Target, the FAD assembly factor SdhE: MNDDSSAAAAQRKRLYWHSRRGMWELDLLLIPFLEARYDDLEASDQAAFRALLEEEDQDLFAWMMRREWPEDPERRRIVQMIVEHAESTDNDSRRAL

Starting antibody Fv: VH: QVQLQQSGPRLVRPSQTLSLTCAISGDSVSNSEVYWSWIRQSPSRGLEWLGRTFYRGSWSNEYAVSVKSRITVNPDTSRNQFTLQLNSVTPEDTALYYCARRWLYPSGSSSDYWGQGTLVTVSS VL: QSALTQPASVSGSPGQSITISCTGTSSSRVGVDIVTWYQQHPDKAPKVLLYYADDRPSGVSSRFSGSKSGNTASLTISGLQAEDQADYHCSSLTYSFQLVFGGGTKLTVL

Computed backbone of the complex, before any changes:
Amino acid sequence: MNDDSSAAAAQRKRLYWHSRRGMWELDLLLIPFLEARYDDLEASDQAAFRALLEEEDQDLFAWMMRREWPEDPERRRIVQMIVEHAESTDNDSRRAL
Amino acid sequence: QVQLQQSGPRLVRPSQTLSLTCAISGDSVSNSEVYWSWIRQSPSRGLEWLGRTFYRGSWSNEYAVSVKSRITVNPDTSRNQFTLQLNSVTPEDTALYYCARRWLYPSGSSSDYWGQGTLVTVSS
Amino acid sequence: QSALTQPASVSGSPGQSITISCTGTSSSRVGVDIVTWYQQHPDKAPKVLLYYADDRPSGVSSRFSGSKSGNTASLTISGLQAEDQADYHCSSLTYSFQLVFGGGTKLTVL
């Protein structure tokens, strides 16, 4: 009945390790988003996040540094959510004031 | 074997432009795994990051908000160096200026490299 | 006001352990997981001691260790020695990729 908790925990550990790229700028954005937001995303957005993690670090870097945006709409949507999460956290004291 | 050698004036008058150069040996300014940074240190403000240049398929810059309107950091691939220009200086820009290299992937390299430092005084 | 707070000074006797804290402010988040610790002797440039809060580069003594909890990273120096007398700085990134430093901690070895 209640036997999927260890499989879910293993999946979450794999997702964490895939999110940790070893690059400060990427880890600063990807890991907090995973921890704070991933579980509450709709299934399509969760799938987009997992697919995003298959991208090369140089593309992720350009997107997370806000130098360019993905052309694919699903990628663009999830990247925007990640960047917006980071911006709201960083700018709490200076938000719109 | 990586060494950063700084050069530039030690006295600059208010409203002038402060220009410093950091010459690189043992690495290339085009190394795509590193940032090339300028950092300054003063007794009143401690260490302050000013900005960086880096190459990842193309050249990019990031600047500290406090100096963003006055700073330019330029790579020079032909001389294997990078420069700092800080416009419209005031006495508050008096500091010890360092150039430094930082790895994008810190676990791949154990060390930052820093220049020897240049004490710049801004005074009439 | 730095986004990272360090004590201004700390002291200890040879052989003791000391800890230096580096705390992000509540109004400005920094990546505590990516804190870098530097040692700076007089008239020298800073030297990296730890990166990623607790990873020690080769060539750095195992007497230097790091930890993190909540919004605080900590540097611990065990078996304190006279040559450990120096300034210690922490740094991290804000979420807008501004590199920030703590105010620095002067360590005195008695």

The site on SdhE includes the loop from R20 to M23, helical residues such as W24, E25, L28, D57, Q58, F61, M65 and D90, and R67 in another loop. Binder residues carry a VH or VL prefix, with sequential numbering along each chain, and unprefixed residues belong to the target. All structures, and all verdicts on whether a replacement helps, hurts or leaves binding alone, are computed rather than measured. Each round builds on the current lead, initially the starting design.

## Round 1

Problem: What does VL Y95F, in CDR-L3, do?

Solution: Predicted affinity holds steady, and the replacement is not kept. Tyrosine rests against L28, P32, A86 and D90. Phenylalanine keeps L28 and A86 but trades the others for R95, which suggests that the hydroxyl is dispensable.

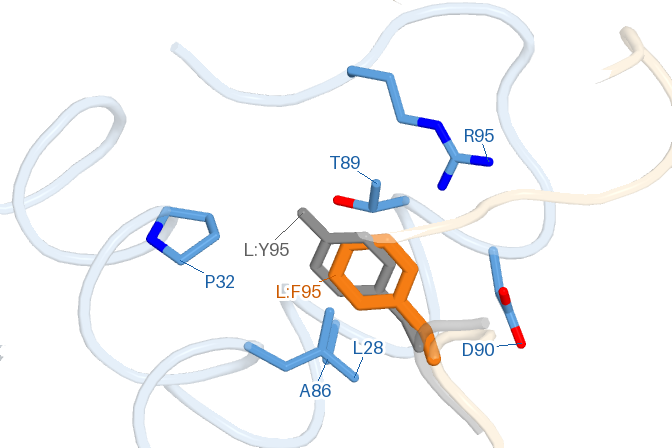
VL Y95F, with the old side chain gray, the new one orange, and target residues including L28, P32, A86 and D90 blue. In every panel, a dashed line is a polar contact in that particular model; the text counts only contacts that most of the models share.

## Round 2

Problem: How do VH F54W in CDR-H2 and VH R102M in CDR-H3 fare together?

Solution: The pair ranks lower than the current lead. VH F54 originally lies against F61, and VH R102 against W24. The variant cannot be placed reliably, so the contacts do not reveal which replacement is responsible.

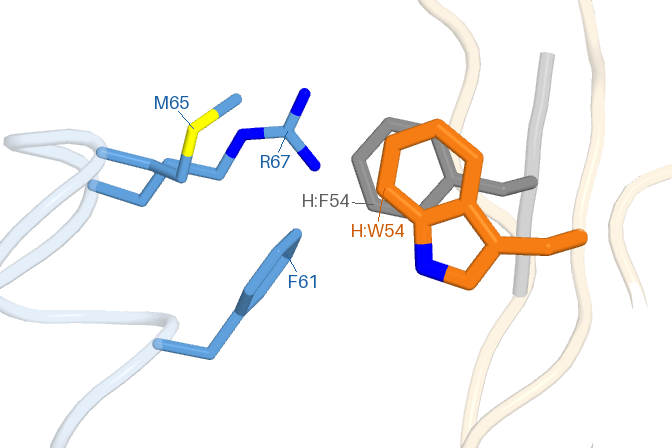
VH F54W with target F61, M65 and R67.

## Round 3

Problem: What follows from reversing a charge in CDR-L1 with VL R29E?

Solution: Predicted affinity falls sharply. The arginine touches T89, while the glutamate variant has no dependable pose. With E87, D90 and D92 nearby, repulsion between negative charges is a plausible cause.

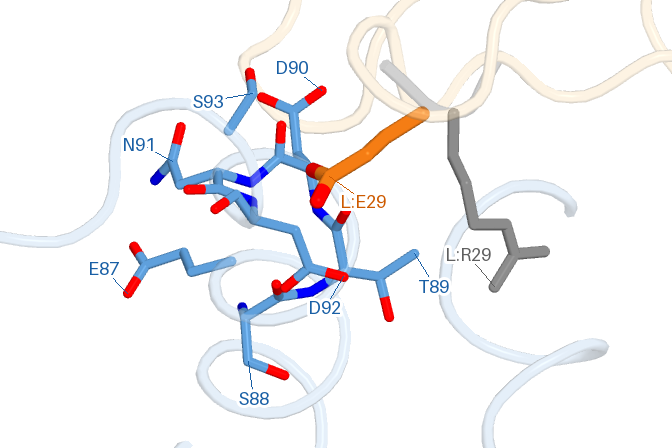
VL R29E, overlaid on the earlier pose, with target E87, T89, D90 and D92.

## Round 4

Problem: What happens when VL F97H exchanges one ring for another in CDR-L3?

Solution: The modelled interaction gets much weaker. Phenylalanine nestles among E25, L28, L29, M64 and M65, a mostly nonpolar patch. The smaller, more polar histidine probably suits it poorly, though the new contacts are uncertain.

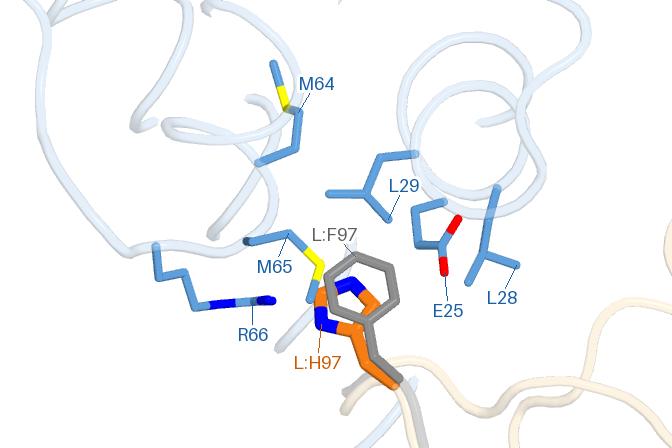
VL F97H on the earlier pose, with target E25, L28, L29, M64 and M65.

## Round 5

Problem: Where does VH R102E, combined with VL Y52M in CDR-L2, place the design?

Solution: It scores far below the current lead and yields no trustworthy complex. Both original residues touch W24, and VL Y52 also hydrogen-bonds to D27 and the backbone of G22, M23 and W24. Methionine cannot reproduce that network, and glutamate may be unwelcome near acidic E25 and D27. Either replacement could account for the loss.

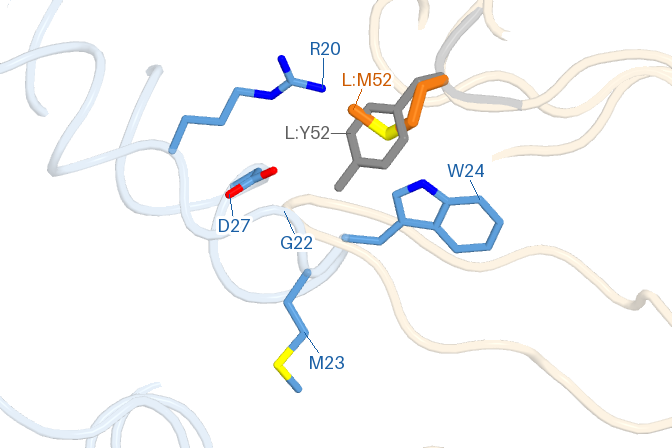
VL Y52M on the earlier pose, with target G22, M23, W24 and D27.

## Round 6

Problem: What is the effect of pairing VH R52V in CDR-H2 with VH R102F?

Solution: The predicted effect is neutral, and the current lead stays. Valine gives up a salt bridge to E25 and only grazes W24, while phenylalanine maintains the W24 contact of VH R102. As the binder shifts, VH Y35 gains packing and a backbone hydrogen bond at W24, but VH Y105 loses G22, M23 and D57. Gains and losses may cancel.

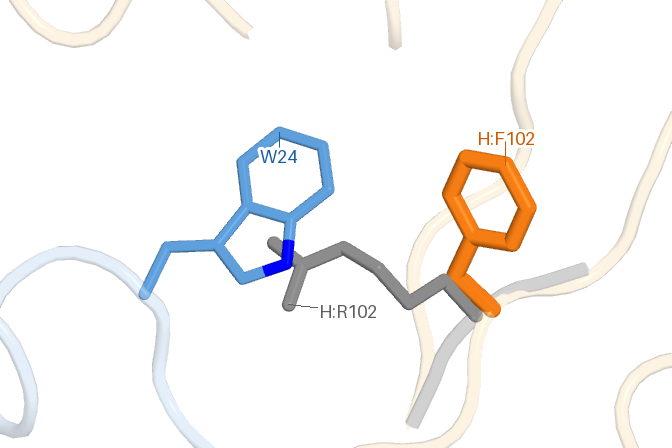
VH R102F with target W24, the old binder overlaid on the new pose.

## Round 7

Problem: How does the design respond to VL T94R in CDR-L3?

Solution: It ranks far lower. Threonine only brushes L28 and D90, and the variant has no reliable placement, so the contacts leave this unexplained. One possibility is that the long arginine disturbs a loop whose neighbouring residues grip the target.

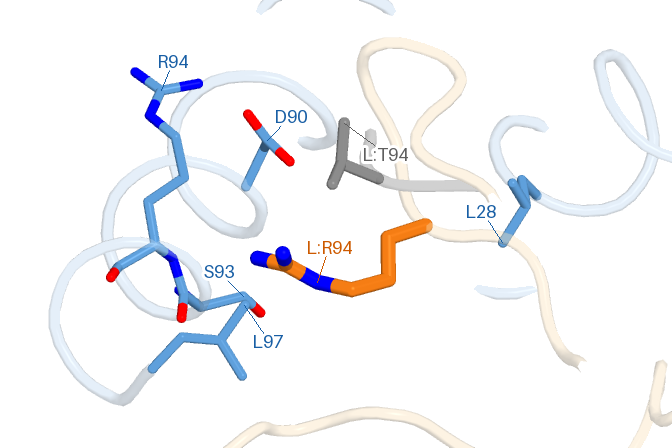
VL T94R with target L28, D90, S93, R94 and L97.

## Round 8

Problem: What comes of VH P106F in CDR-H3?

Solution: Predicted affinity falls. Proline sits against W24, but where phenylalanine would sit is unresolved. The larger ring may not fit, or the loop may depend on proline's rigidity.

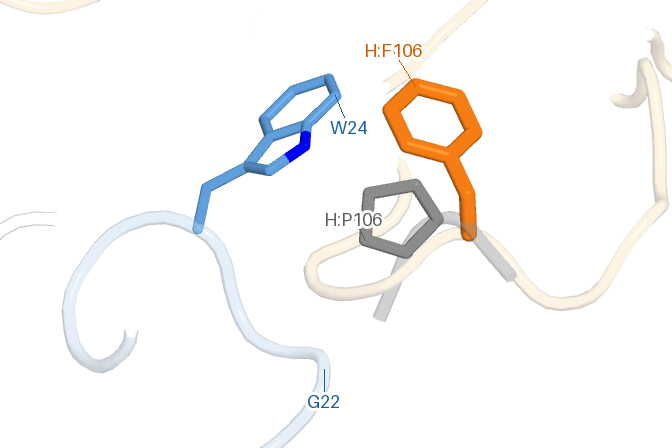
VH P106F on the earlier pose, with target G22 and W24.

## Round 9

Problem: How does VL S96E, in CDR-L3, compare with the current lead?

Solution: The predicted effect is strongly negative. Serine hydrogen-bonds to D90 through both its backbone and its side chain. No convincing arrangement emerges for glutamate, which would presumably set one carboxylate against another.

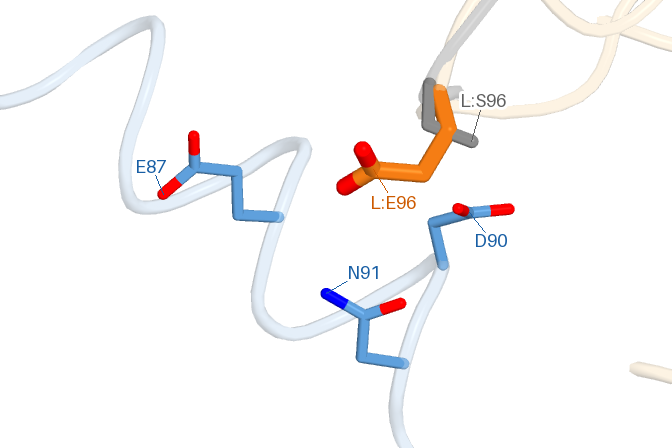
VL S96E on the earlier pose, with target E87, D90 and N91.

## Round 10

Problem: What do VH S58R in CDR-H2 and VH Y105R in CDR-H3 do together?

Solution: Predicted affinity rises, and the variant becomes the current lead. VH Y105 touches G22 and M23 and hydrogen-bonds to D57, whereas arginine forms a salt bridge with D57 despite lying against the similarly charged R21. VH S58R exchanges a hydrogen bond to R67 for a glancing contact with Q58.

The pose moves, letting VH R56 pair with D57 too, while VH S60 loses its bond to R67. Charge pairing at D57 may drive the gain, but neither replacement is tested alone.

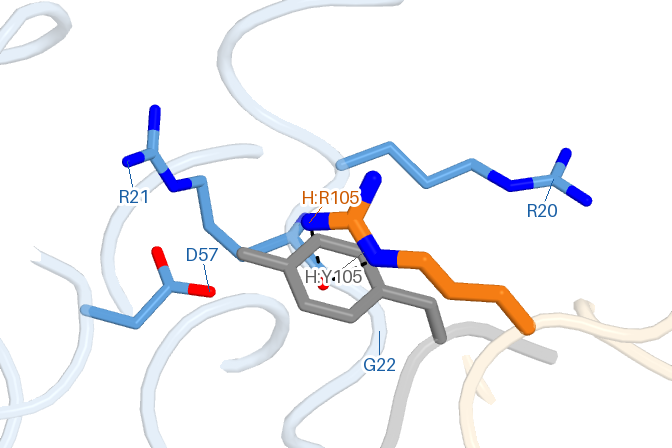
VH Y105R with target R20, R21, G22 and D57, the old binder overlaid on the new pose.

## Round 11

Problem: What does VH L104W, in CDR-H3, change?

Solution: The modelled interaction gets weaker. Leucine and tryptophan both lie against G22 and M23. Elsewhere, VL I34 moves from D27 to W24, and VL Y95 from A86 to D90. These exchanges offer no clear explanation.

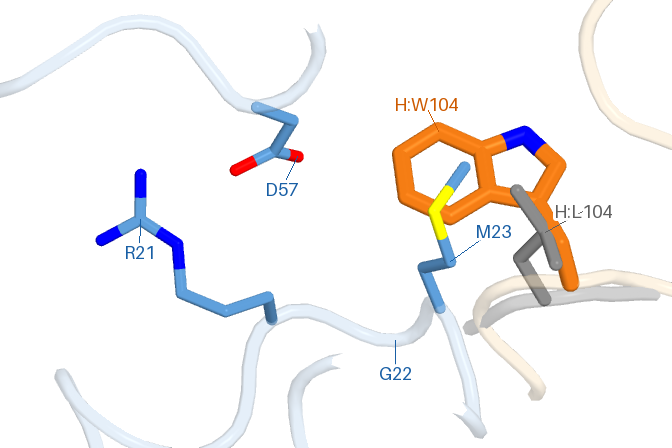
VH L104W with target R21, G22, M23 and D57.

## Round 12

Problem: How does VH R56F, in CDR-H2, fare?

Solution: It scores above the current lead and takes its place. The arginine's salt bridge to D57 gives way to a ring packed against M23, D57, Q58 and F61. The binder shifts, adding hydrogen bonds to R67 from VH S60 and the VH N61 backbone, and VH R105 no longer crowds the charge of R21. Broader packing and these adjustments apparently outweigh the lost bridge.

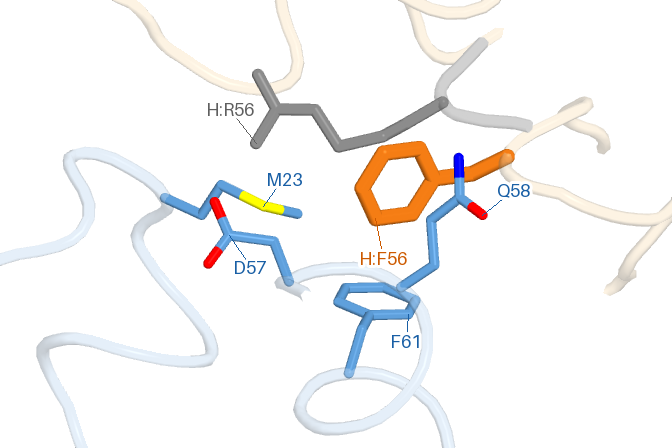
VH R56F with target M23, D57, Q58 and F61.

## Round 13

Problem: What does VH R102M do as a single replacement?

Solution: The design ranks about level and is not adopted. Methionine lacks arginine's steady contact with W24, and the bond from VH N61 to R67 disappears, seemingly at little cost. This points toward VH F54W as the trouble in round 2, although the surrounding design has changed since then.

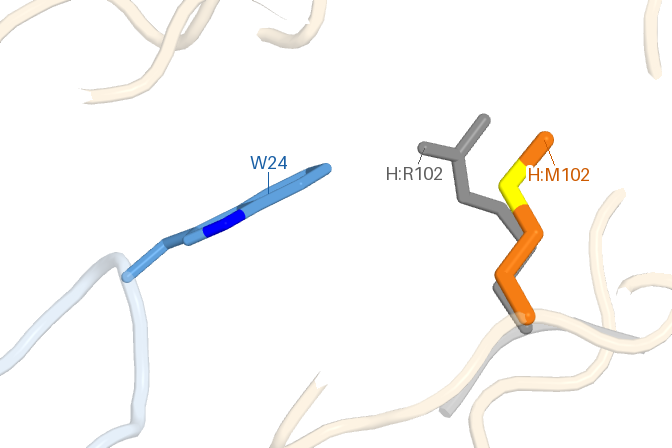
VH R102M with target W24.

## Round 14

Problem: What results from VH F56R together with VL L93P in CDR-L3?

Solution: Predicted affinity falls steeply. VH R56 recovers its bridge to D57 at the expense of the ring's packing. Proline retains leucine's contacts with W24 and L28 but loses E25. In the altered pose, VH F54 leaves F61 and VH Y35 loses its hydrogen bond to E25. Undoing round 12 probably explains part of the fall, and proline may also distort CDR-L3.

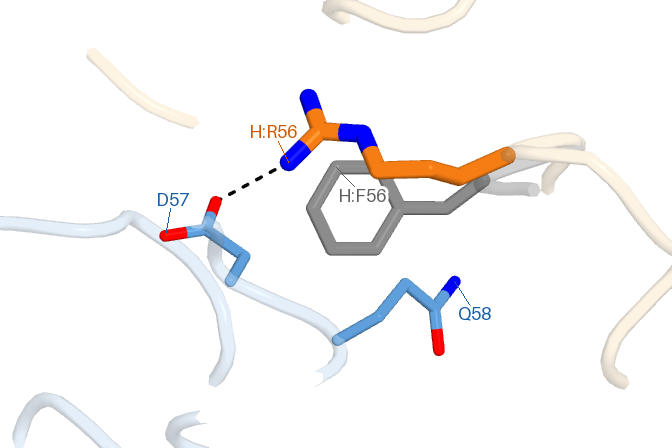
VH F56R with target D57 and Q58, the old binder overlaid on the new pose.

## Round 15

Problem: Where does VH L104I rank?

Solution: It ranks alongside the current lead, which is retained. Both isomers touch M23, though hydrogen bonds from VH S60 to R67 and from VH R105 to the R21 backbone are lost. The position seems to accept a similar aliphatic side chain more readily than tryptophan.

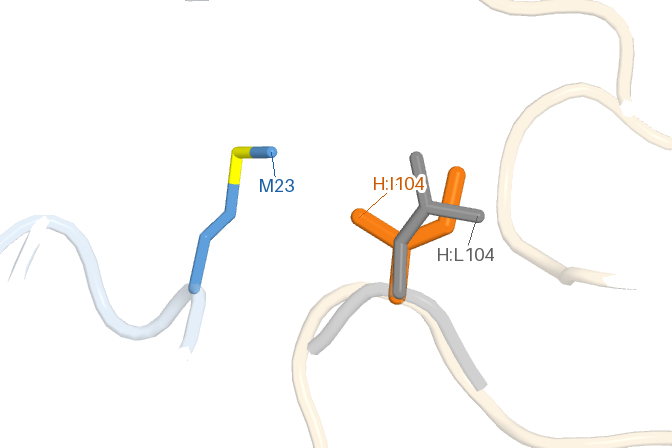
VH L104I with target M23.

## Round 16

Problem: What is the combined effect of VH F56S and VH P106S?

Solution: The modelled interaction gets far weaker. VH S56 merely skims Q58, where the ring also covers M23, D57 and F61. VH S106 gives up proline's packing on W24 and hardly reaches R20 and G22. Lost nonpolar contact is the likely cause, with each replacement's share unknown.

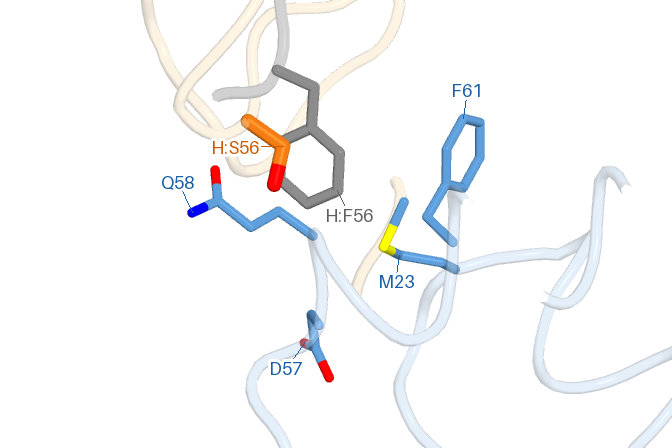
VH F56S with target M23, D57, Q58 and F61.

## Round 17

Problem: What happens with VH R102Q?

Solution: Predicted affinity is essentially unchanged, so arginine stays. Like methionine, glutamine makes no lasting contact with the target, again suggesting that the arginine's packing on W24 contributes little.

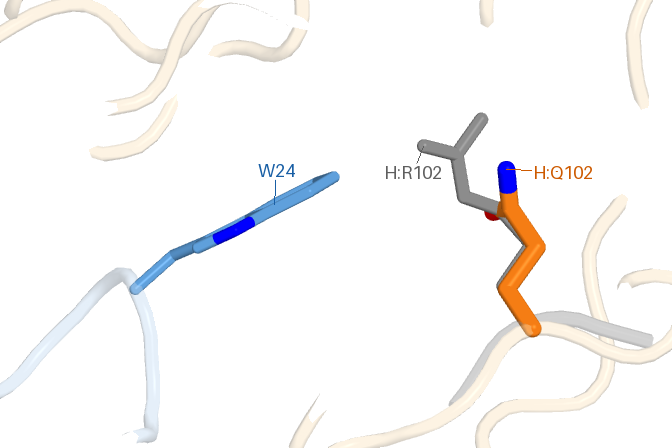
VH R102Q with target W24.

## Round 18

Problem: What does VH S60Y, in CDR-H2, do to the design?

Solution: The predicted effect is positive, and the replacement is kept. Serine offers a hydrogen bond to R67, whereas tyrosine lies against F61, M65 and R67 and hydrogen-bonds to the A62 backbone. Its combination of a broad ring and a polar tip probably more than offsets VL F97 losing touch with M64.

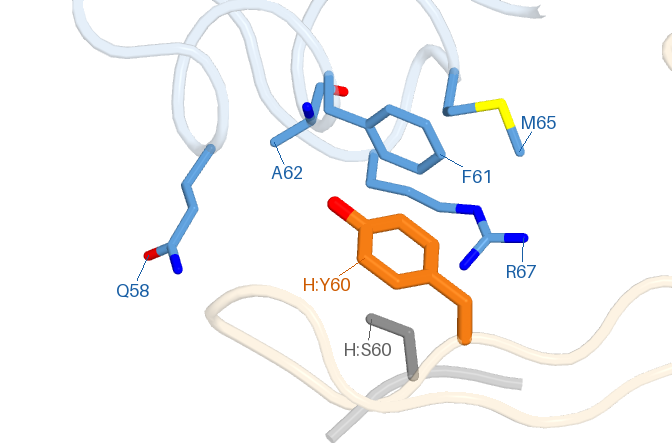
VH S60Y with target F61, A62, M65 and R67.

## What SdhE wants from a binder

The best design overall comes from round 18 and carries VH R56F, VH S58R, VH S60Y and VH Y105R. It ranks far higher than the start, and its interface is predicted with moderate confidence.

Final design: VH: QVQLQQSGPRLVRPSQTLSLTCAISGDSVSNSEVYWSWIRQSPSRGLEWLGRTFYFGRWYNEYAVSVKSRITVNPDTSRNQFTLQLNSVTPEDTALYYCARRWLRPSGSSSDYWGQGTLVTVSS VL: QSALTQPASVSGSPGQSITISCTGTSSSRVGVDIVTWYQQHPDKAPKVLLYYADDRPSGVSSRFSGSKSGNTASLTISGLQAEDQADYHCSSLTYSFQLVFGGGTKLTVL

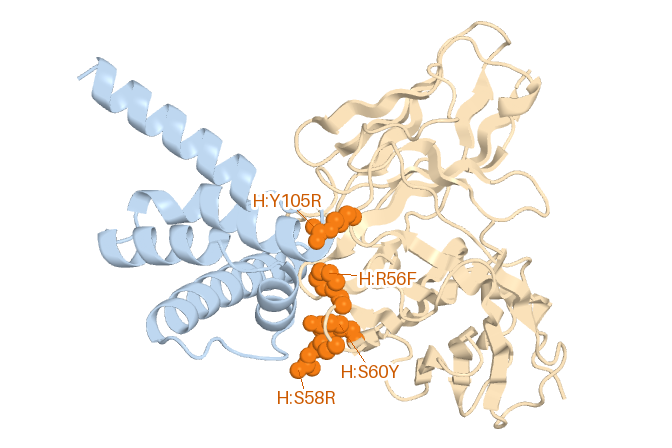
The final complex, with the target pale blue, the binder pale orange and the side chains that differ from the start as orange spheres.

The predictions favor aromatic rings in CDR-H2 around F61. VH F56 and VH Y60 each help as single replacements, joining VH F54 on that surface. They also favor VH R105, which forms a salt bridge with D57, although its benefit is seen only together with VH R58.

Around G22 to W24, the preferred designs keep leucine or isoleucine at VH 104, proline at VH 106 and a hydrogen-bonding tyrosine at VL 52. Near L28 they keep nonpolar VL L93 and VL F97, with either tyrosine or phenylalanine at VL 95. The evidence for VL Y52 and VL L93 comes only from paired replacements. VH 102 is more forgiving, accepting methionine or glutamine.

The predictions argue against acidic side chains at VL 29 and VL 96, near the acidic stretch around D90. They likewise disfavor histidine at VL 97, arginine at VL 94, large rings at VH 104 or VH 106, and giving up the ring at VH 56.